User: What surface does the binder cover on this target, a DUF4349 domain-containing protein from an unclassified Amycolatopsis?

Target: MVTVAAGCGASPEAETVHAGREIRGQIELLRLVVTADRDSVPPVPSLSVTVRDAADELGSAGKDVGALTDDRARAALASITDRAVGLAHQLDDGLGDGTDAGLDRIDAQLRGIVGELARWGVTS

Starting binder, an 88-residue minibinder: MSEAMRERKKEVVAEVLEARREWTRRQFAEVGLTDEDFLDRFLAKIGGRLEKRLDELKDLNDEELAEVVATAILLDVMAVRIMALEEQ

Predicted complex (target, then binder):
């Protein structure tokens, strides 16, 4: 996900929303991969590149999260980022071999993370 | 992977990114993203990420690699559009 240009700082709330939007973009990308894998449309190597790139971007976003000044936001977004990376790895490991139930479980967890982000002002 | 094979794969990546530039521009314009610098950075980022992974894609022929690039563009464009529409 190419990021929207960062706003010039300054409030802790704006920093949190900006970081959260980066994270959410990668999560939405992962949810699109779940849909594509369920429908068996693109070849597995194509989906794997996308998933691994999303995991890398989430890792980078996690480092940016470490710079947040709001301690509670920093902890929450770090936890969200770590769980999203784990889900990306689970998705990658199961590409092409997943069951509908397994994919539904991954998607439900991604959707739950989007809901957690919304509580920090990272709305749809 | 040989230097010649790597250079050919880079050419395929660049060709697909250029072939999909106008389509991507239209997808972004539909959601109000008309900044050409953003479009340039978007495609360059995808290209750079794919070039970092060429060794993982070494066994793909040109058409298979083109499909990987096209898929990456499609999925990333859809994610950008989702985020942009939800800001409205």
């Amino acid at each position: 996900m190419v990021t929207v240009a960062a706003g010039c700082g300054a409030s802790p709330e704006a920093e949190t929303v900006h970081a959260g939007r980066e994270i959410r973009g990668q999560i939405e990308l992962l949810r699109l991969v779940v849909t594509a894998d369920r429908d068996s449309v693109p070849p597995v190597p194509s989906l794997s590149v996308t998933v691994r790139d999303a995991a890398d971007e989430l890792g980078s976003a996690g480092k940016d999260v470490g710079a947040l000044t709001d301690d509670r936001a920093r902890a929450a977004l770090a936890s969200i980022t770590d769980r999203a990376v784990g889900l990306a790895h689970q998705l990658d490991d199961g590409l092409g071999d997943g069951t509908d139930a397994g994919l539904d479980r991954i998607d439900a967890q991604l959707r739950g993370i989007v809901g957690e982000l919304a509580r920090w002002g990272v709305t749809s | 992977m040989s230097e010649a094979m790597r250079e050919r794969k880079k050419e395929v990546v660049a060709e697909v990114l250029e072939a999909r530039r106008e389509w991507t521009r239209r997808q972004f314009a539909e959601v109000g993203l008309t900044d050409e610098d953003f479009l340039d950075r978007f495609l360059a980022k995808i290209g750079g990420r794919l070039e970092k992974r060429l060794d993982e894609l070494k066994d793909l022929n040109d058409e298979e690699l083109a499909e990987v690039v096209a898929t990456a563009i499609l999925l990333d464009v859809m994610a950008v559009r989702i985020m942009a529409l939800e800001e409205q």

Model: It covers two helical stretches of the target, roughly R21 to V33 and P45 to E57, along with the loop prolines P42 and P43. This surface mixes nonpolar residues, such as L29, L32 and V49, with charged ones, such as R24, R52 and D53. The binder meets it with its second and third helices. All structures and binding outcomes here are computed, not measured.

User: What does E86Y do in the binder's third helix?

Model: The variant ranks worse. Binder E86 forms a salt bridge with target R24, although it also sits near the like-charged target E28. With tyrosine, the complex has no reliable predicted arrangement, so the new contacts are unknown. Losing the charge pair is a plausible cause.

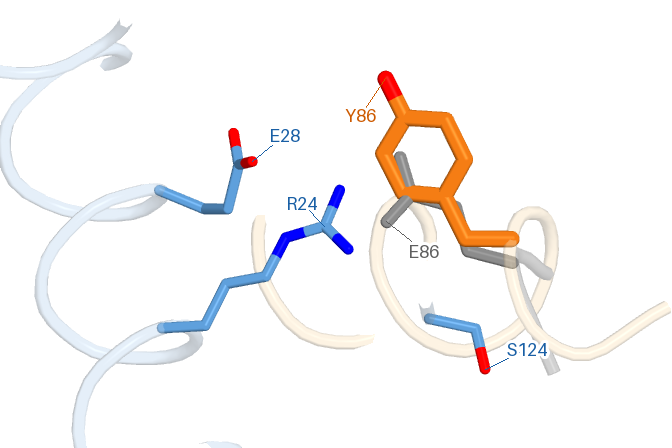
E86Y with target R24, E28 and S124, showing the old side chain in gray, the new one in orange and target residues in blue. In every panel, a dashed line is a polar contact in that particular model; the text follows the consensus of the predictions, so the two can differ.

User: And F38Y, in the second helix?

Model: Predicted binding is about the same. Neither ring makes consistent contact with the target, so the added hydroxyl apparently has little to act on. The parent sequence keeps F38.

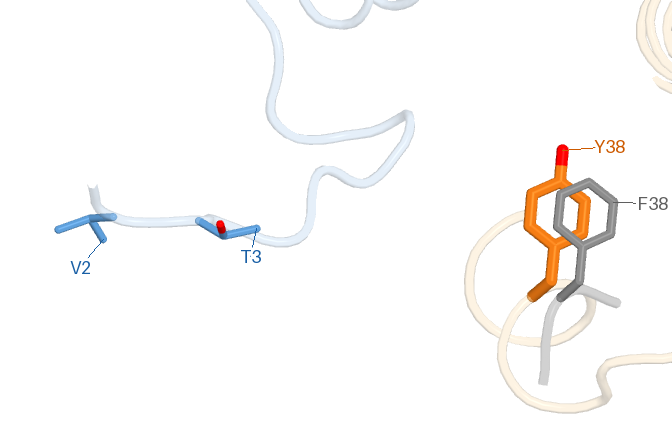
F38Y with target V2 and T3.

User: How does D76H fare in the third helix?

Model: It is predicted to strengthen binding and becomes part of the parent sequence. Both aspartate and histidine rest against target L29, so there is no new partner to explain the gain. A largely neutral ring may be a better neighbour for leucine than a carboxylate, which is costly to shield from water.

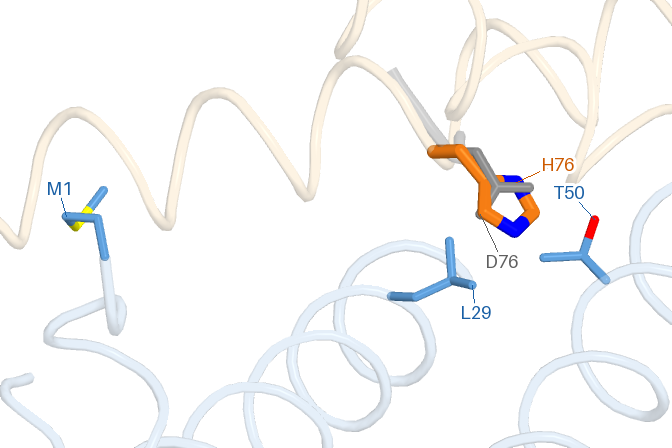
D76H with target M1, L29 and T50.

User: What about L75Y, one position earlier?

Model: Predicted binding is weaker. Binder L75 lies against target T50, whereas tyrosine leaves T50 and reaches target L29, L32, V33, A36 and P42. Touching more residues does not guarantee a better fit: the larger ring may crowd this mostly nonpolar patch or bury its hydroxyl without a partner.

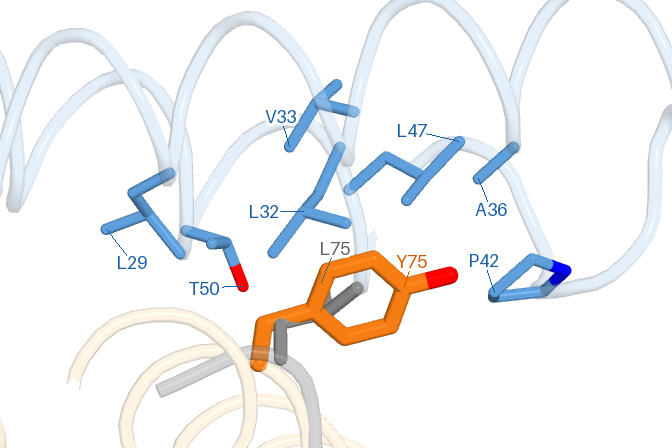
L75Y with target L29, L32, V33, A36, P42, L47 and T50.

User: What happens with M83W?

Model: It ranks far worse. In the parent sequence, binder M83 in the third helix lies over target R24 and G25. The tryptophan variant yields no dependable model of the complex. Glycine lets a neighbouring helix approach closely, and a flexible methionine probably fits that narrow space where a rigid double ring cannot.

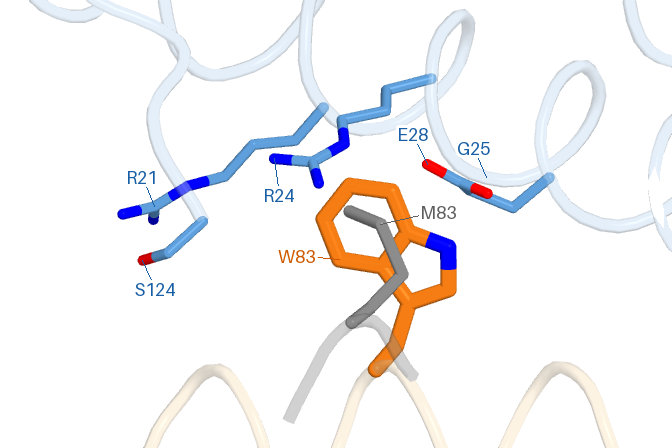
M83W with target R21, R24, G25, E28 and S124.

User: What does H76L do?

Model: Predicted binding is much weaker. Binder H76 touches target L29, but with leucine the binder's placement becomes uncertain. Since histidine outranks both aspartate and leucine, the earlier gain is unlikely to be just a matter of removing charge or becoming more hydrophobic. Histidine's flat shape or polar nitrogens may matter, though the contacts do not settle this.

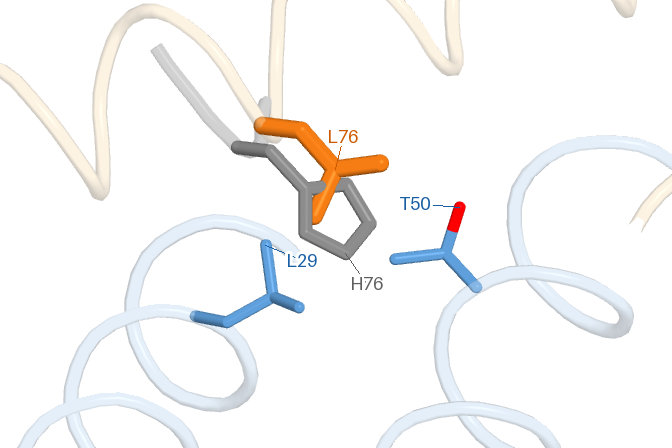
H76L with target L29 and T50.

User: R53K keeps a positive charge in the second helix. How does it compare?

Model: It is predicted to weaken binding. Binder R53 forms salt bridges with target D53 and D56, lies against target R52 and donates a hydrogen bond to that residue's backbone. Lysine retains the bridge to D56 but merely touches D53, and it loses the R52 contacts. Arginine's broad guanidinium group can serve several partners at once, which likely explains why charge alone falls short.

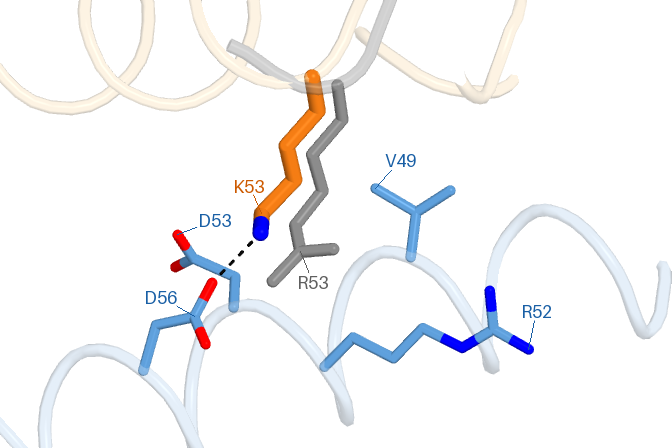
R53K with target V49, R52, D53 and D56.

User: And V68Y, in the third helix?

Model: That variant ranks far worse. Binder V68 sits against target S46, and with tyrosine the prediction gives no trustworthy pose from which to read contacts. The likely problem is bulk, since a long aromatic side chain could hold the helices apart where valine lets them meet.

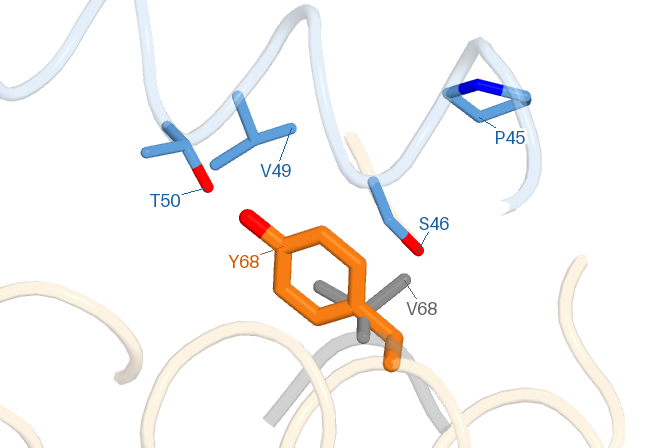
V68Y with target P45, S46, V49 and T50.

User: What comes of R49Q in the second helix?

Model: Predicted binding is stronger, so Q49 joins H76 in the parent sequence. Binder R49 touches target D53 and E57 and forms a salt bridge with E57. Glutamine keeps only the D53 contact in this model, so the contacts do not explain the gain. One possibility is that an exposed salt bridge contributes little here, and a shorter neutral side chain fits more easily between binder K45 and R53.

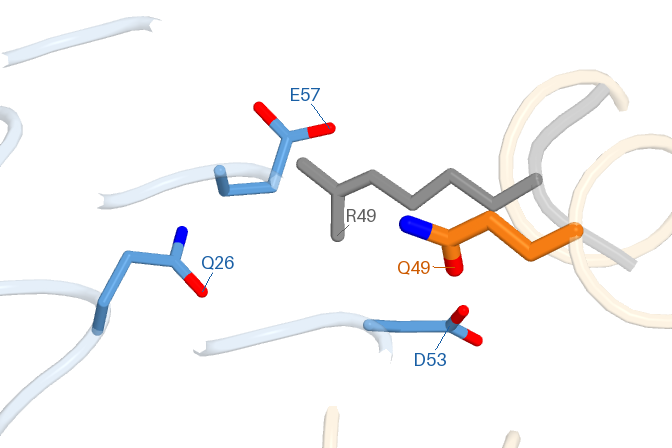
R49Q with target Q26, D53 and E57.

User: What about reversing a charge with E86R?

Model: The variant ranks worse. Binder E86 pairs with target R24 and touches target S124, while sitting near target E28. Arginine turns that apparent repulsion into a salt bridge with E28 but gives up the other contacts. Both tyrosine and arginine remove the acid and rank lower, which suggests that pairing with R24 outweighs the cost of being near E28.

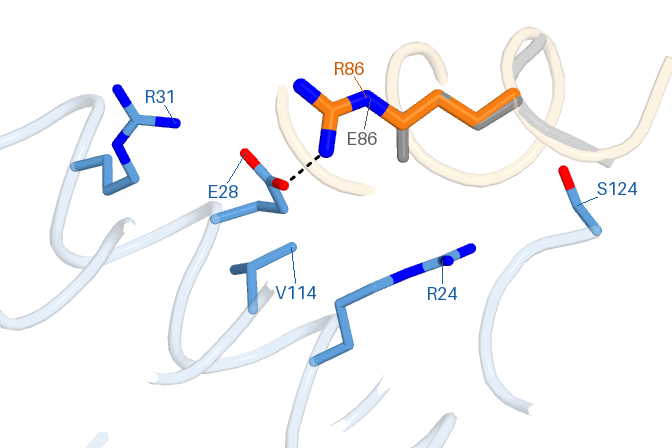
E86R with target R24, E28, R31, V114 and S124.

User: How does E56N do in the second helix?

Model: It is predicted to weaken binding. Binder E56 makes a salt bridge with target R52, whereas asparagine only grazes that arginine. Being both shorter and uncharged, it probably lacks the reach and the attraction to hold this partner.

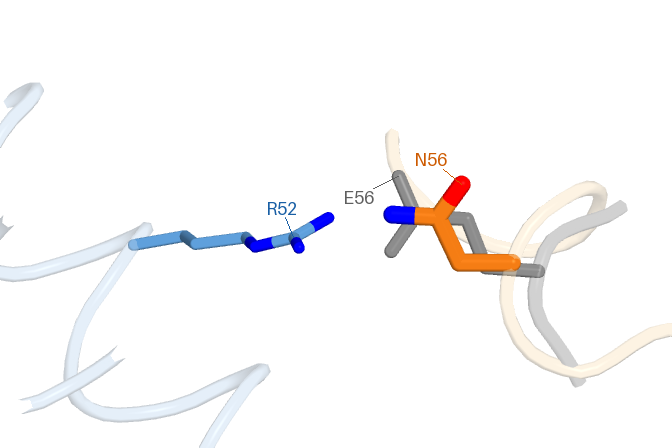
E56N with target R52.

User: And E67V, early in the third helix?

Model: Predicted binding is weaker. Glutamate and valine both touch target P43, so the contacts offer no clear reason. Valine is less favorable in helices and less suited to water exposure, and either could contribute.

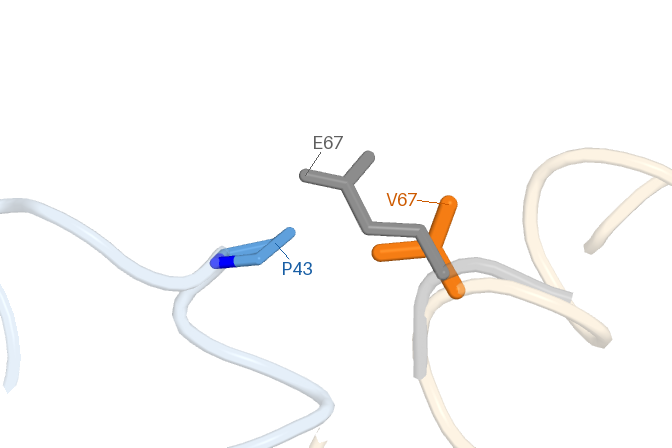
E67V with target P43.

User: What does T71N change?

Model: It ranks worse. Binder T71, in the third helix, nestles against target P42 and S46, while asparagine keeps only P42. Threonine's compact branch, with a methyl and a hydroxyl, seems to suit a spot between proline and serine better than an amide does.

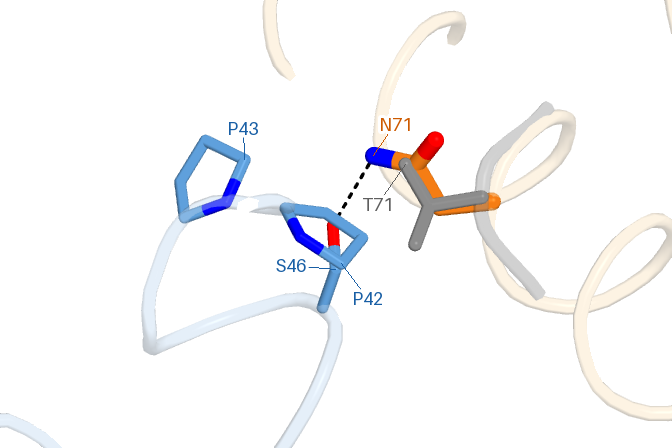
T71N with target P42, P43 and S46.

User: I82M exchanges one nonpolar side chain for another. What is the outcome?

Model: Predicted binding is much weaker. Binder I82, in the third helix, fits against target E28 and L32; methionine retains L32 but loses E28. The drop is large for so modest a change in contacts, and may reflect a need for isoleucine's branched, less flexible shape.

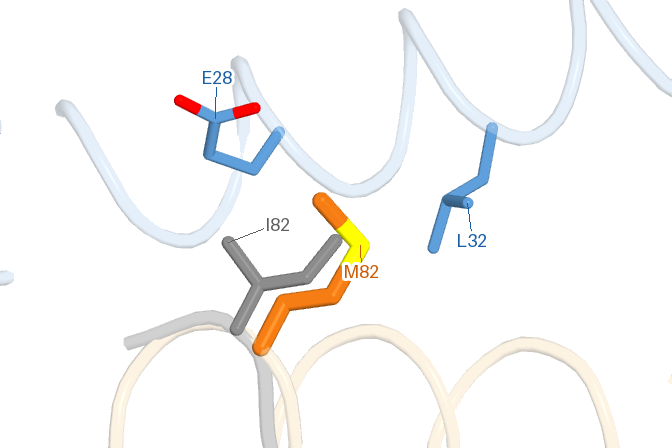
I82M with target E28 and L32.

User: How does V68T compare?

Model: It ranks about the same, and the parent sequence keeps valine. Threonine touches target S46 just as valine does, and binder L60 picks up a contact with target P45 without an evident benefit. Taken with V68Y, this suggests that size matters more than polarity at position 68.

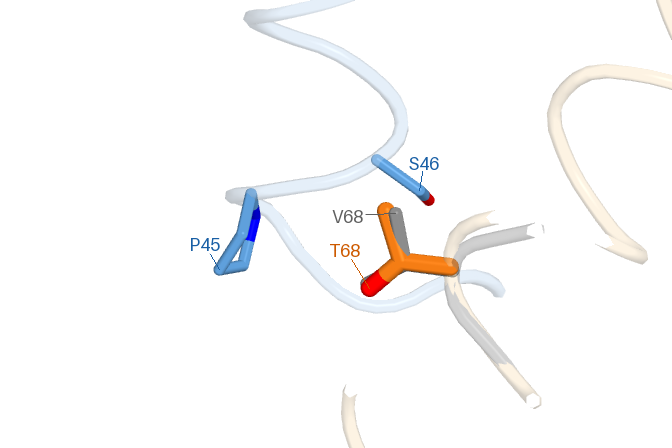
V68T with target P45 and S46.

User: What about K10R in the first helix?

Model: Predicted binding is essentially unchanged. Neither lysine nor arginine has a lasting contact with the target, and the charge stays the same, so little effect is expected. The substitution is not carried forward.

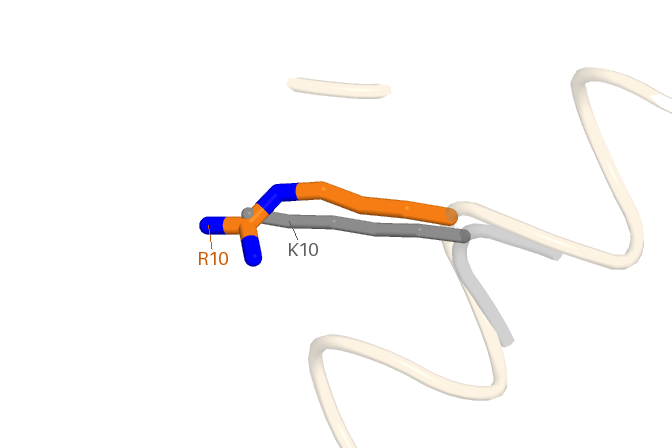
K10R, with no target residue close enough to be drawn.

User: What does A72K do in the third helix?

Model: Predicted binding is much stronger, and K72 enters the parent sequence. Binder A72 only brushes target T50, while lysine extends to form a salt bridge with target D53. The gain probably comes from giving that aspartate another positive partner, alongside binder R53, at a position where alanine contributes little contact.

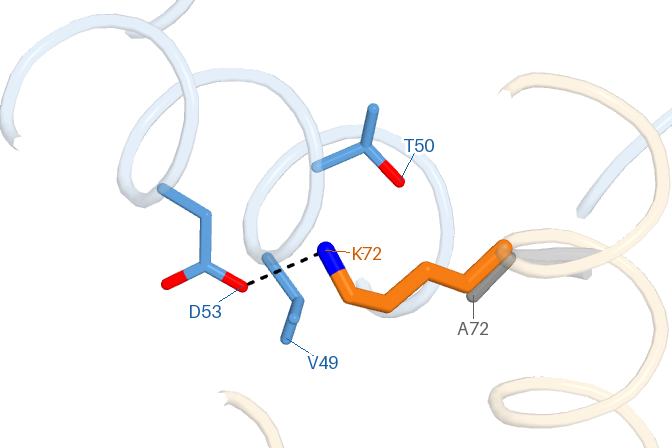
A72K with target V49, T50 and D53.

User: Which design is best overall?

Model: The one combining D76H, R49Q and A72K, which ranks far better than the start and has a confidently predicted interface. In its model, binder Q49 also hydrogen-bonds to target E57.

Final binder: MSEAMRERKKEVVAEVLEARREWTRRQFAEVGLTDEDFLDRFLAKIGGQLEKRLDELKDLNDEELAEVVATKILLHVMAVRIMALEEQ

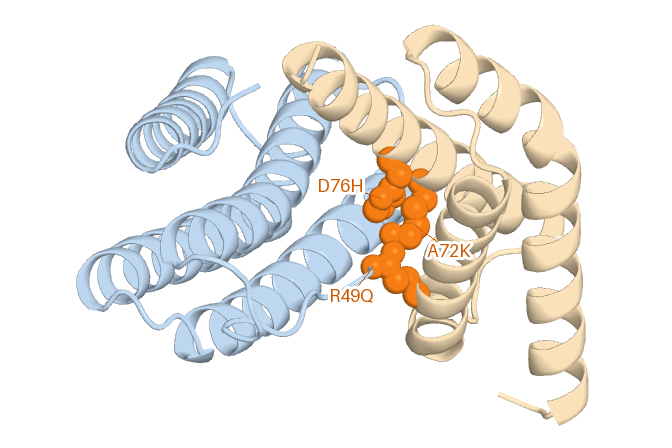
The whole final complex, with the target in pale blue, the binder in pale orange and the side chains that differ from the start as orange spheres.

User: So what does this target want from a binder?

Model: The predictions favor a closely fitted third helix supported by well-placed charges. On the binder, that means a small side chain at 68, valine or threonine, against target S46; T71 against target P42 and S46; L75 against target T50; H76 against target L29; I82 against target E28 and L32; and M83 over target G25.

Among the charges, they favor binder K72 and R53 at target D53, with R53 also reaching target D56, and glutamates at binder 56 and 86 facing target R52 and R24. Neutral glutamine is preferred to arginine at binder 49, and glutamate to valine at 67. Binder K45, L57, M78, A79 and E87 also contact the target, but no variant tests them.

The predictions argue against large aromatic side chains at binder 68, 75 and 83, leucine at 76, and removing the acids at 56 and 86. They also disfavor the seemingly mild R53K and I82M, so matching charge or hydrophobicity should go together with matching shape.